Nanobody mutations at the surface of KhpA

The target is the RNA-binding protein KhpA, or a domain of it: MNLIQRDLSTVGFVEGSGMKDLIEIIAKALVDHPEEVNIREVEGEKTTVLELRVAKDDLGKVIGKQGKTARAMRTILNANATKLKKRAVLEIIE

The starting binder is a nanobody (VHH): QVQLVESGGGLVQVGGSLRLSCVVSGSTISGYSIGWYRQAPGKRREMVADIFSSGIKMYAGSVKGRFTISRDNAKKTSYLQMNNVKPEDTGVYYCRLNADRIYWGQGTQVTVSS

Predicted starting complex, target first:
């Protein structure tokens, strides 16, 4: 197999929406009101900010006890961003 | 201006099939999740299915195995194939686009009769 002929578009590396999809899927699995989940991607020069909005009653579900759920999501996001050679920040908007 | 227009609703017999379409204008759907939510009278709007830009699909447990969501980005369209419908599937089906904000269509009525 010739690695030079491998089409990079077949991996998630070049898709900015891959990080957005990751957080959106997690949020919808955690909340009671998936219809109110919105994730917005804000592009900076070398940093992407993902703004997550959920229903007020669901904030605790995405933050988690002592912030543990939010930290886990940020850890996964950062690992994915590093694989894609990007920087990404998750903001949970109240 | 972003608009979502659902079609394909109507009356369908228990065990039958129906295909819903949602056409988006004023925006691409590439890069965004698009999905179907439904509301029966007196109940909350509930998720039925979502399809993400990556092609990953997410279904409510009550429809898994019976409904299939798909998308055609070139046509800016999402489809919901409803097979083996049940009376519990009766409701208004809304298309939802998660872009810069949440956009909803007007809804299309699905009525399952015995």
């Amino acid at each position: 197999m010739n690695l030079i002929q491998r089409d990079l578009s077949t991996v998630g590396f070049v898709e900015g929406s891959g990080m957005k999809d990751l957080i959106e899927i997690i949020a919808k699995a955690l909340v009671d009101h998936p219809e109110e989940v919105n994730i917005r991607e804000v592009e900076g020069e070398k940093t992407t900010v993902l703004e997550l909005r959920v229903a007020k009653d669901d904030l605790g579900k995405v933050i988690g006890k002592q912030g543990k759920t939010a930290r886990a999501m940020r850890t996964i996001l950062n690992a994915n961003a590093t694989k894609l050679k990007k920087r990404a920040v998750l903001e949970i908007i109240e | 201006q972003v608009q979502l227009v659902e079609s394909g609703g109507g009356l369908v017999q228990v065990g039958g099939s129906l295909r819903l379409s949602c056409v988006v204008s004023g925006s691409t759907i590439s890069g965004y999740s698009i999905g179907w939510y439904r509301q029966a009278p007196g109940k909350r709007r509930e998720m039925v299915a979502d399809i993400f830009s990556s092609g990953i699909k997410m279904y409510a447990g009550s429809v898994k195995g019976r409904f299939t969501i798909s998308r055609d980005n070139a046509k800016k369209t999402s489809y919901l194939q409803m097979n083996n419908v049940k009376p519990e599937d009766t409701g208004v089906y809304y298309c939802r686009l998660n872009a810069d904000r949440i956009y909803w269509g007007q809804g299309t009525q699905v009525t399952v009769s015995s």

Residues are numbered sequentially along each chain, not by an antibody scheme. The site on the target includes a helical face bearing Lys20, Asp21, Glu24, Ile25, Lys28 and Ala29, followed by His33 to Val37 and a strand carrying Asn38 to Arg40. The nanobody's CDR1 and CDR2 meet the helical face, while CDR3 and part of the framework lie mainly against the stretch that follows. All structures and effects on binding described here come from calculation, and none has been measured.

1. What does Asp100→Glu do in CDR3 of the starting binder, where the aspartate only grazes target Asn38 and Arg40? Result: The mutation is predicted to be tolerated, and the starting design stays in place. Glutamate makes the same marginal contacts. It keeps the negative charge and adds reach, but forms no salt bridge with target Arg40.

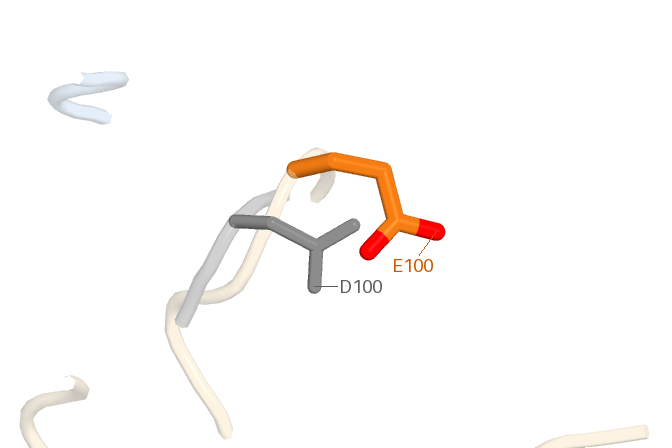
Asp100→Glu, with no target residue near enough to draw; close-ups show the old side chain in gray, the new one in orange and target residues in blue. Throughout, dashed lines are the polar contacts of just the one model drawn; only those that persist from model to model count as bonds in the text.

2. Binder Arg96 in CDR3 hydrogen-bonds to the backbone of target Glu35 and Val37, packs against Glu35 and lies near the like-charged Lys28. How does Arg96→Lys fare? Result: The calculation favors it, and this mutant becomes the best design so far. Lysine keeps both backbone partners and adds target Pro34, although it gives up the packing on Glu35 and remains near Lys28. Binder Asn98 also gains packing against target Asn38. A compact ammonium group may fit this cluster of backbone carbonyls better than a broad guanidinium, at least with the present neighbors.

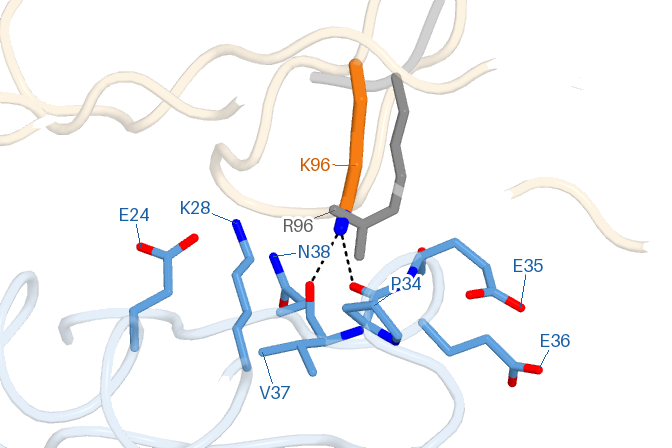
Arg96→Lys, with target Glu24, Lys28 and Pro34 to Asn38.

3. With Lys96 in place, binder Asp100 still just brushes target Asn38 and Arg40. What does Asp100→Glu do on this background? Result: Again the calculation sees no real difference, and the mutation is not kept. Glutamate remains at the fringe of the interface, which probably explains why the length of the acid matters so little.

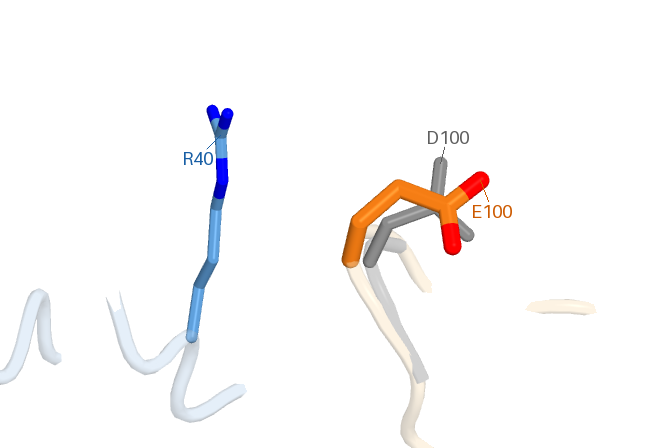
Asp100→Glu, with target Arg40.

4. Gly55 in the binder's CDR2 has only a glancing contact with target Asp7. What follows from Gly55→Ser? Result: Serine is predicted to be tolerated, without displacing the best design so far. It finds no lasting partner on the target. Elsewhere, binder Met47 gains packing on target Pro34, while binder Arg44 loses a hydrogen bond to target His33. The loop seems to have room for a small side chain but little use for one.

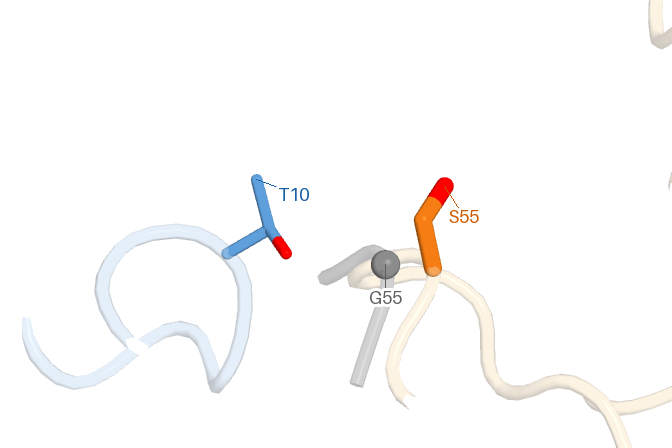
Gly55→Ser, with target Thr10.

5. Binder Ser53 in CDR2 hydrogen-bonds to target Asp21 through both its backbone and its hydroxyl. What is the effect of Ser53→Ala? Result: Predicted binding is essentially unchanged, so serine stays. Alanine keeps the backbone bond, and binder Met47 gains packing on target Pro34. The hydroxyl appears dispensable, perhaps because the backbone and the neighboring binder Ser54 still supply donors to the aspartate.

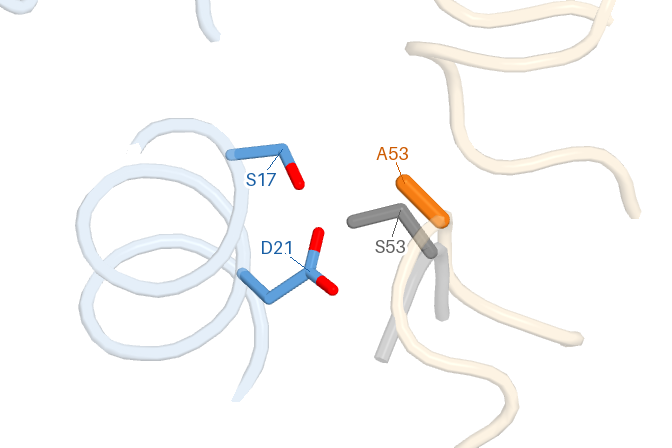
Ser53→Ala, with target Ser17 and Asp21.

6. How does the binder respond to Ser33→Val in CDR1, where serine hydrogen-bonds to target Glu24? Result: The mutation is predicted to be severely damaging and is dropped. The mutant cannot be placed reliably on the target, so its contacts are unknown. Valine has no hydroxyl, and a likely problem is that it sets a branched, nonpolar group against a carboxylate that needs a polar partner.

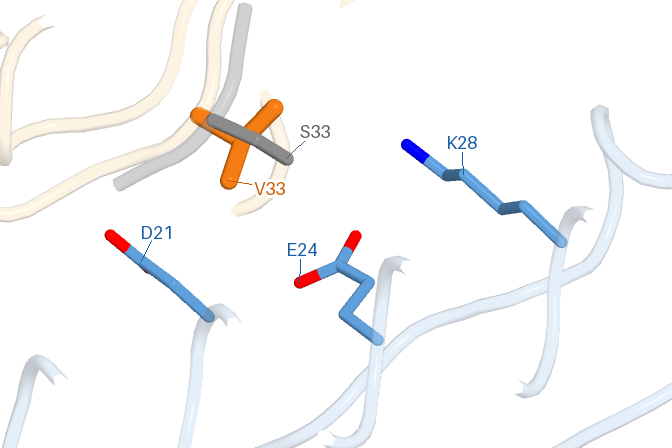
Ser33→Val, with target Asp21, Glu24 and Lys28.

7. Asn98 in the binder's CDR3 hydrogen-bonds to target Glu24 and Asn38 and also packs against the latter. What happens with Asn98→Tyr? Result: Tyrosine is strongly disfavored by the calculation, and the best design so far stands. No trustworthy model of the complex emerges. A large aromatic ring may simply not fit where CDR3 approaches the target's helix and strand.

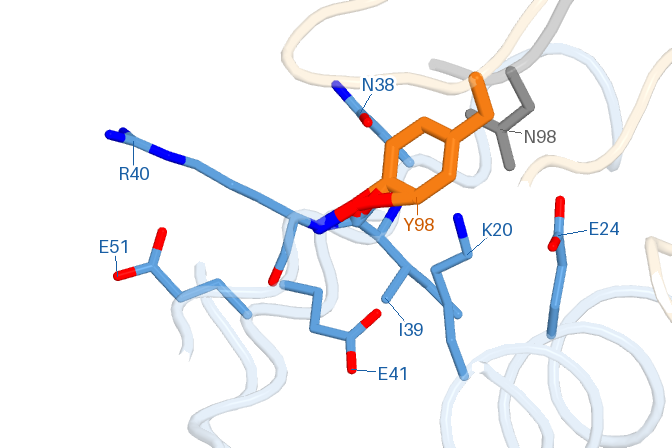
Asn98→Tyr, with nearby target residues including Glu24, Asn38, Ile39 and Arg40.

8. Binder Ile56 in CDR2 rests against target Ile25. What comes of Ile56→Phe? Result: The exchange is predicted to be tolerated, with no clear gain, and is not carried forward. Phenylalanine lies against the same target residue. This suggests that the patch accepts either an aliphatic or an aromatic partner and does not reward extra size.

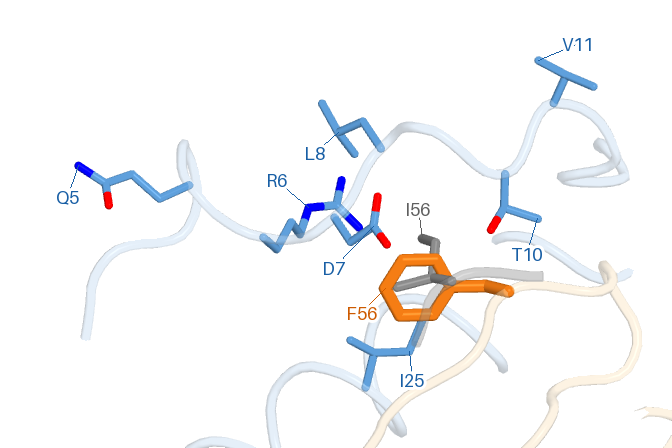
Ile56→Phe, with target Ile25 and nearby residues from Gln5 to Val11.

9. Ser54 in the binder's CDR2 uses its backbone and side chain to hydrogen-bond to target Asp21. How does Ser54→Asp compare? Result: The calculation disfavors this mutant heavily, and serine is retained. The bound arrangement becomes too uncertain to read contacts from. Charge repulsion is the probable cause, since a hydrogen-bond donor beside the target's carboxylate is replaced by another carboxylate.

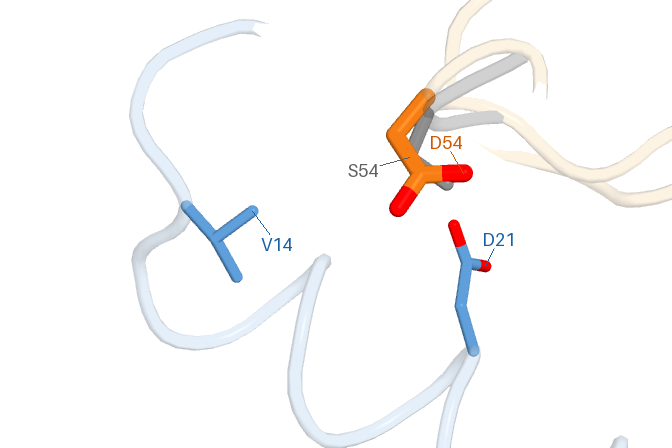
Ser54→Asp laid onto the earlier design's pose, with target Val14 and Asp21.

10. What about Asn98→Gly, at the CDR3 position where asparagine bonds to target Glu24 and Asn38 and packs against Asn38? Result: Glycine is predicted to be advantageous, and the best design so far now carries Arg96→Lys/Asn98→Gly. Gly98 only skims target Asn38 and Ile39, and binder Met47 gains packing on target Pro34. The contacts alone do not explain the gain, since hydrogen bonds are lost. Taken with the tyrosine mutant, the result suggests a cramped spot where less bulk, or more backbone freedom, lets CDR3 settle.

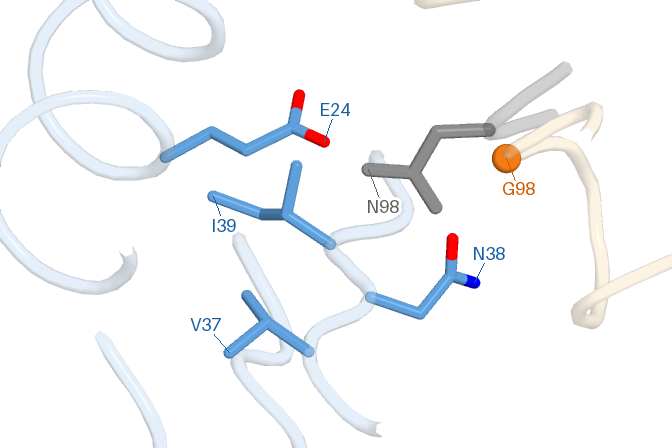
Asn98→Gly, with target Glu24, Val37, Asn38 and Ile39.

11. Binder Ser33 still hydrogen-bonds to target Glu24 in the Gly98 design. What does Ser33→Val do here? Result: Once more it is predicted to be very damaging, and it is set aside. This time the complex can be modelled, with valine lying against target Glu24 without a hydrogen bond and the binder shifted. Binder Met47 comes away from target Pro34, and binder Met58 from target Lys28 and Ala29. The agreement across both backgrounds suggests that a small polar side chain here helps seat the whole binder.

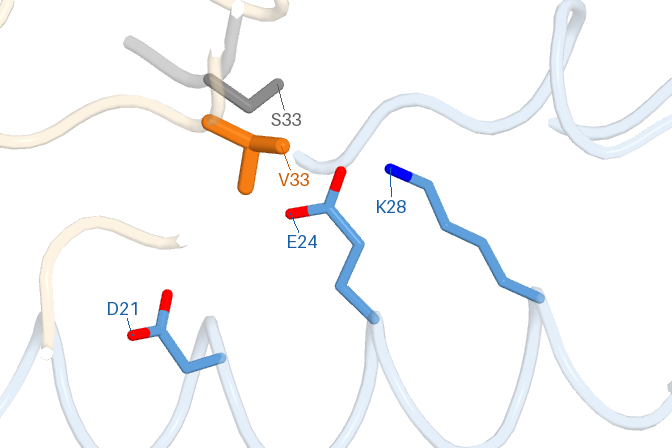
Ser33→Val on the Gly98 background, with target Asp21, Glu24 and Lys28.

12. Asp50 in the binder's CDR2 packs against target Lys28 and forms a salt bridge with it. What is the outcome of Asp50→Gly? Result: A large loss is predicted, making the mutation damaging, and aspartate stays. The calculation finds no dependable way to seat the mutant. Glycine removes both charge and packing, and may leave the like charges of target Lys28 and binder Lys96 close together with too little to offset them.

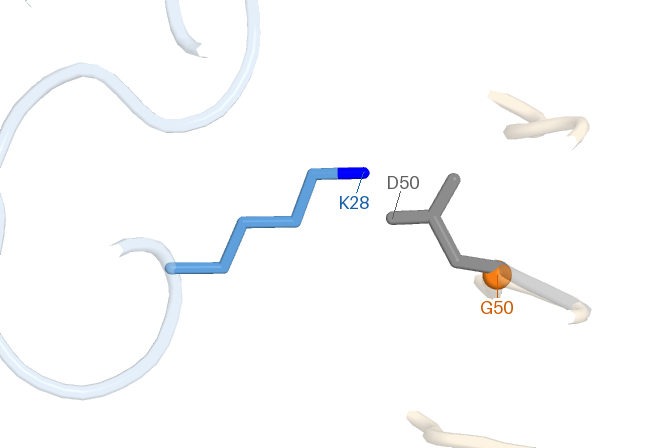
Asp50→Gly laid onto the earlier design's pose, with target Lys28.

13. Binder Lys96 bonds to the backbone of target Pro34, Glu35 and Val37, close to target Lys28. What does the reversal Lys96→Arg do alongside Gly98? Result: Arginine is predicted to be tolerated, scoring no clear win or loss, so lysine remains. It still bonds to target Glu35 and Val37, but both it and binder Tyr37 lack the bonds to the Pro34 backbone. The earlier advantage of lysine thus seems to depend on context. Perhaps Gly98 leaves more room for the larger side chain.

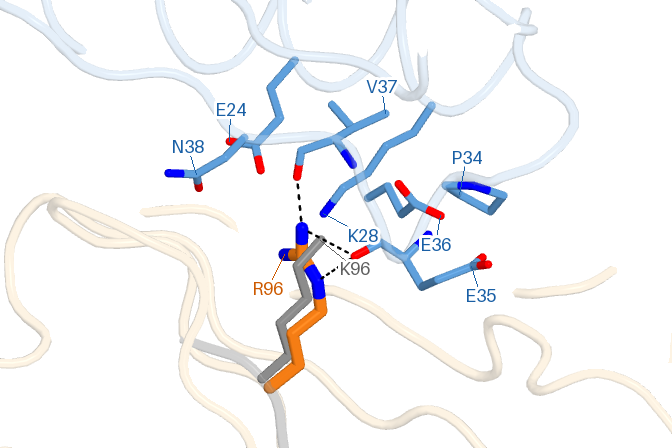
Lys96→Arg, with target Glu24, Lys28 and Pro34 to Asn38.

14. Phe52 in the binder's CDR2 lies across target Asp21, Glu24, Ile25 and Lys28. How does Phe52→Ile fare? Result: Isoleucine is sharply disfavored by the calculation and is not kept. It touches target Asp21, Glu24 and Ile25 but no longer Lys28. Binder Asp50 loses its packing on target Lys28 and ends up near the like-charged Glu24. Binder Ser53 loses its backbone bond to target Asp21, and binder Met58 its contact with target Ala29. The broad, flat ring probably covers the helix and positions its neighbors in a way that a smaller, branched side chain cannot.

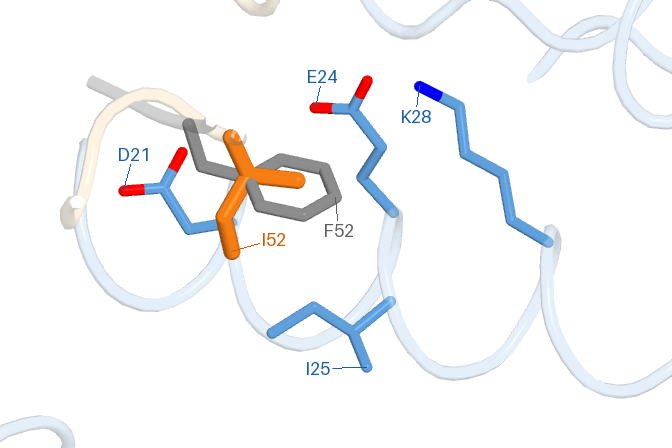
Phe52→Ile, with target Asp21, Glu24, Ile25 and Lys28.

15. What follows from Tyr32→Trp in the binder's CDR1, where tyrosine makes only faint contact with target Lys20? Result: The mutation is predicted to be damaging, and the best design so far is unchanged. Tryptophan makes no persistent contact with the target. So small a change in contacts does not account for the loss, though the larger ring might disturb the shape of CDR1.

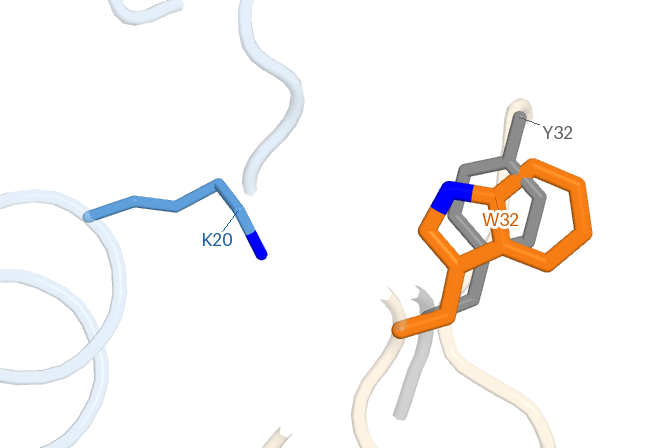
Tyr32→Trp, with target Lys20.

16. The backbone of binder Ala99 in CDR3 hydrogen-bonds to target Asn38. What does Ala99→Ser do? Result: The calculation disfavors serine by a wide margin, so alanine stays. Serine keeps that bond and adds a backbone-to-backbone bond with target Ile39, but the binder moves. Binder Asp100 now engages target Asn38 and Arg40, and binder Met58 reaches target Ile25. Meanwhile binder Gly31 loses its backbone bond to target Lys20, and binder Tyr37 loses both bonding and packing with target Pro34. The new grip on the strand appears to cost more elsewhere than it brings.

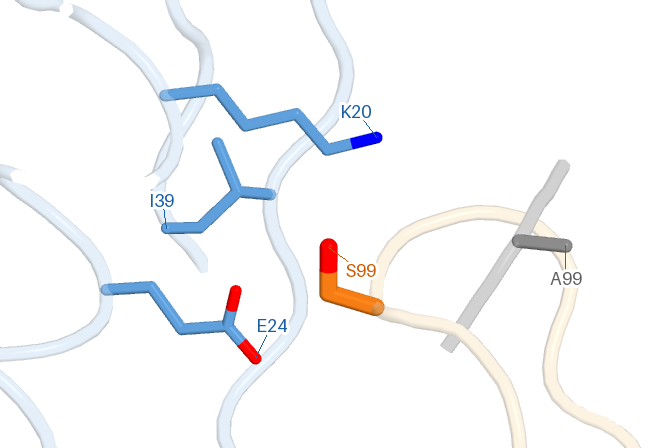
Ala99→Ser, with the old binder laid onto the new pose and target Lys20, Glu24 and Ile39 drawn.

The best design overall carries Arg96→Lys/Asn98→Gly. It is predicted to bind far better than the starting nanobody, with a confidently modelled interface: QVQLVESGGGLVQVGGSLRLSCVVSGSTISGYSIGWYRQAPGKRREMVADIFSSGIKMYAGSVKGRFTISRDNAKKTSYLQMNNVKPEDTGVYYCKLGADRIYWGQGTQVTVSS

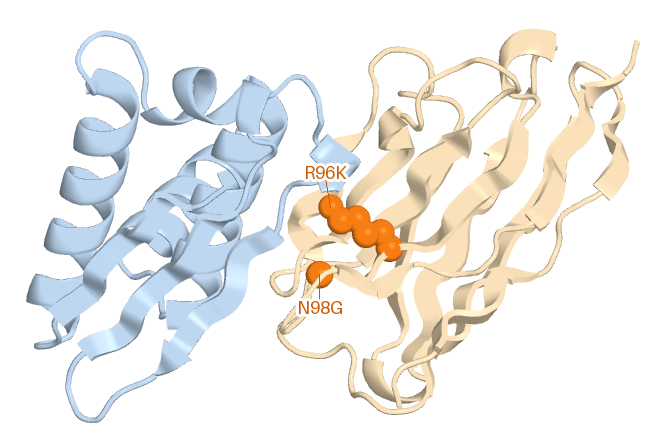
The final complex, with the target in pale blue, the binder in pale orange and the side chains that differ from the start as orange spheres.

What does this target want from a binder? Along its helix, the predictions favor an aromatic ring at binder position 52, an acid at 50 to pair with target Lys28, and small hydrogen-bond donors at 33 and 54 for target Glu24 and Asp21. In CDR3 they favor glycine at 98 and alanine at 99. Lysine at 96 bonds to the target backbone around Glu35, and arginine does about as well once Gly98 is present. Framework residues Tyr37, Arg44, Met47 and Trp104 cover target His33 to Glu35 in the model, though none was varied.

Binder positions 53, 55, 56 and 100 accept the substitutions tried without predicted gain. The calculations argue against an acid facing target Asp21, valine facing target Glu24, and removing binder Asp50 or the ring of Phe52. They also disfavor larger side chains at binder positions 32 and 98, and serine at 99, whose added contacts come with a shift of the whole binder.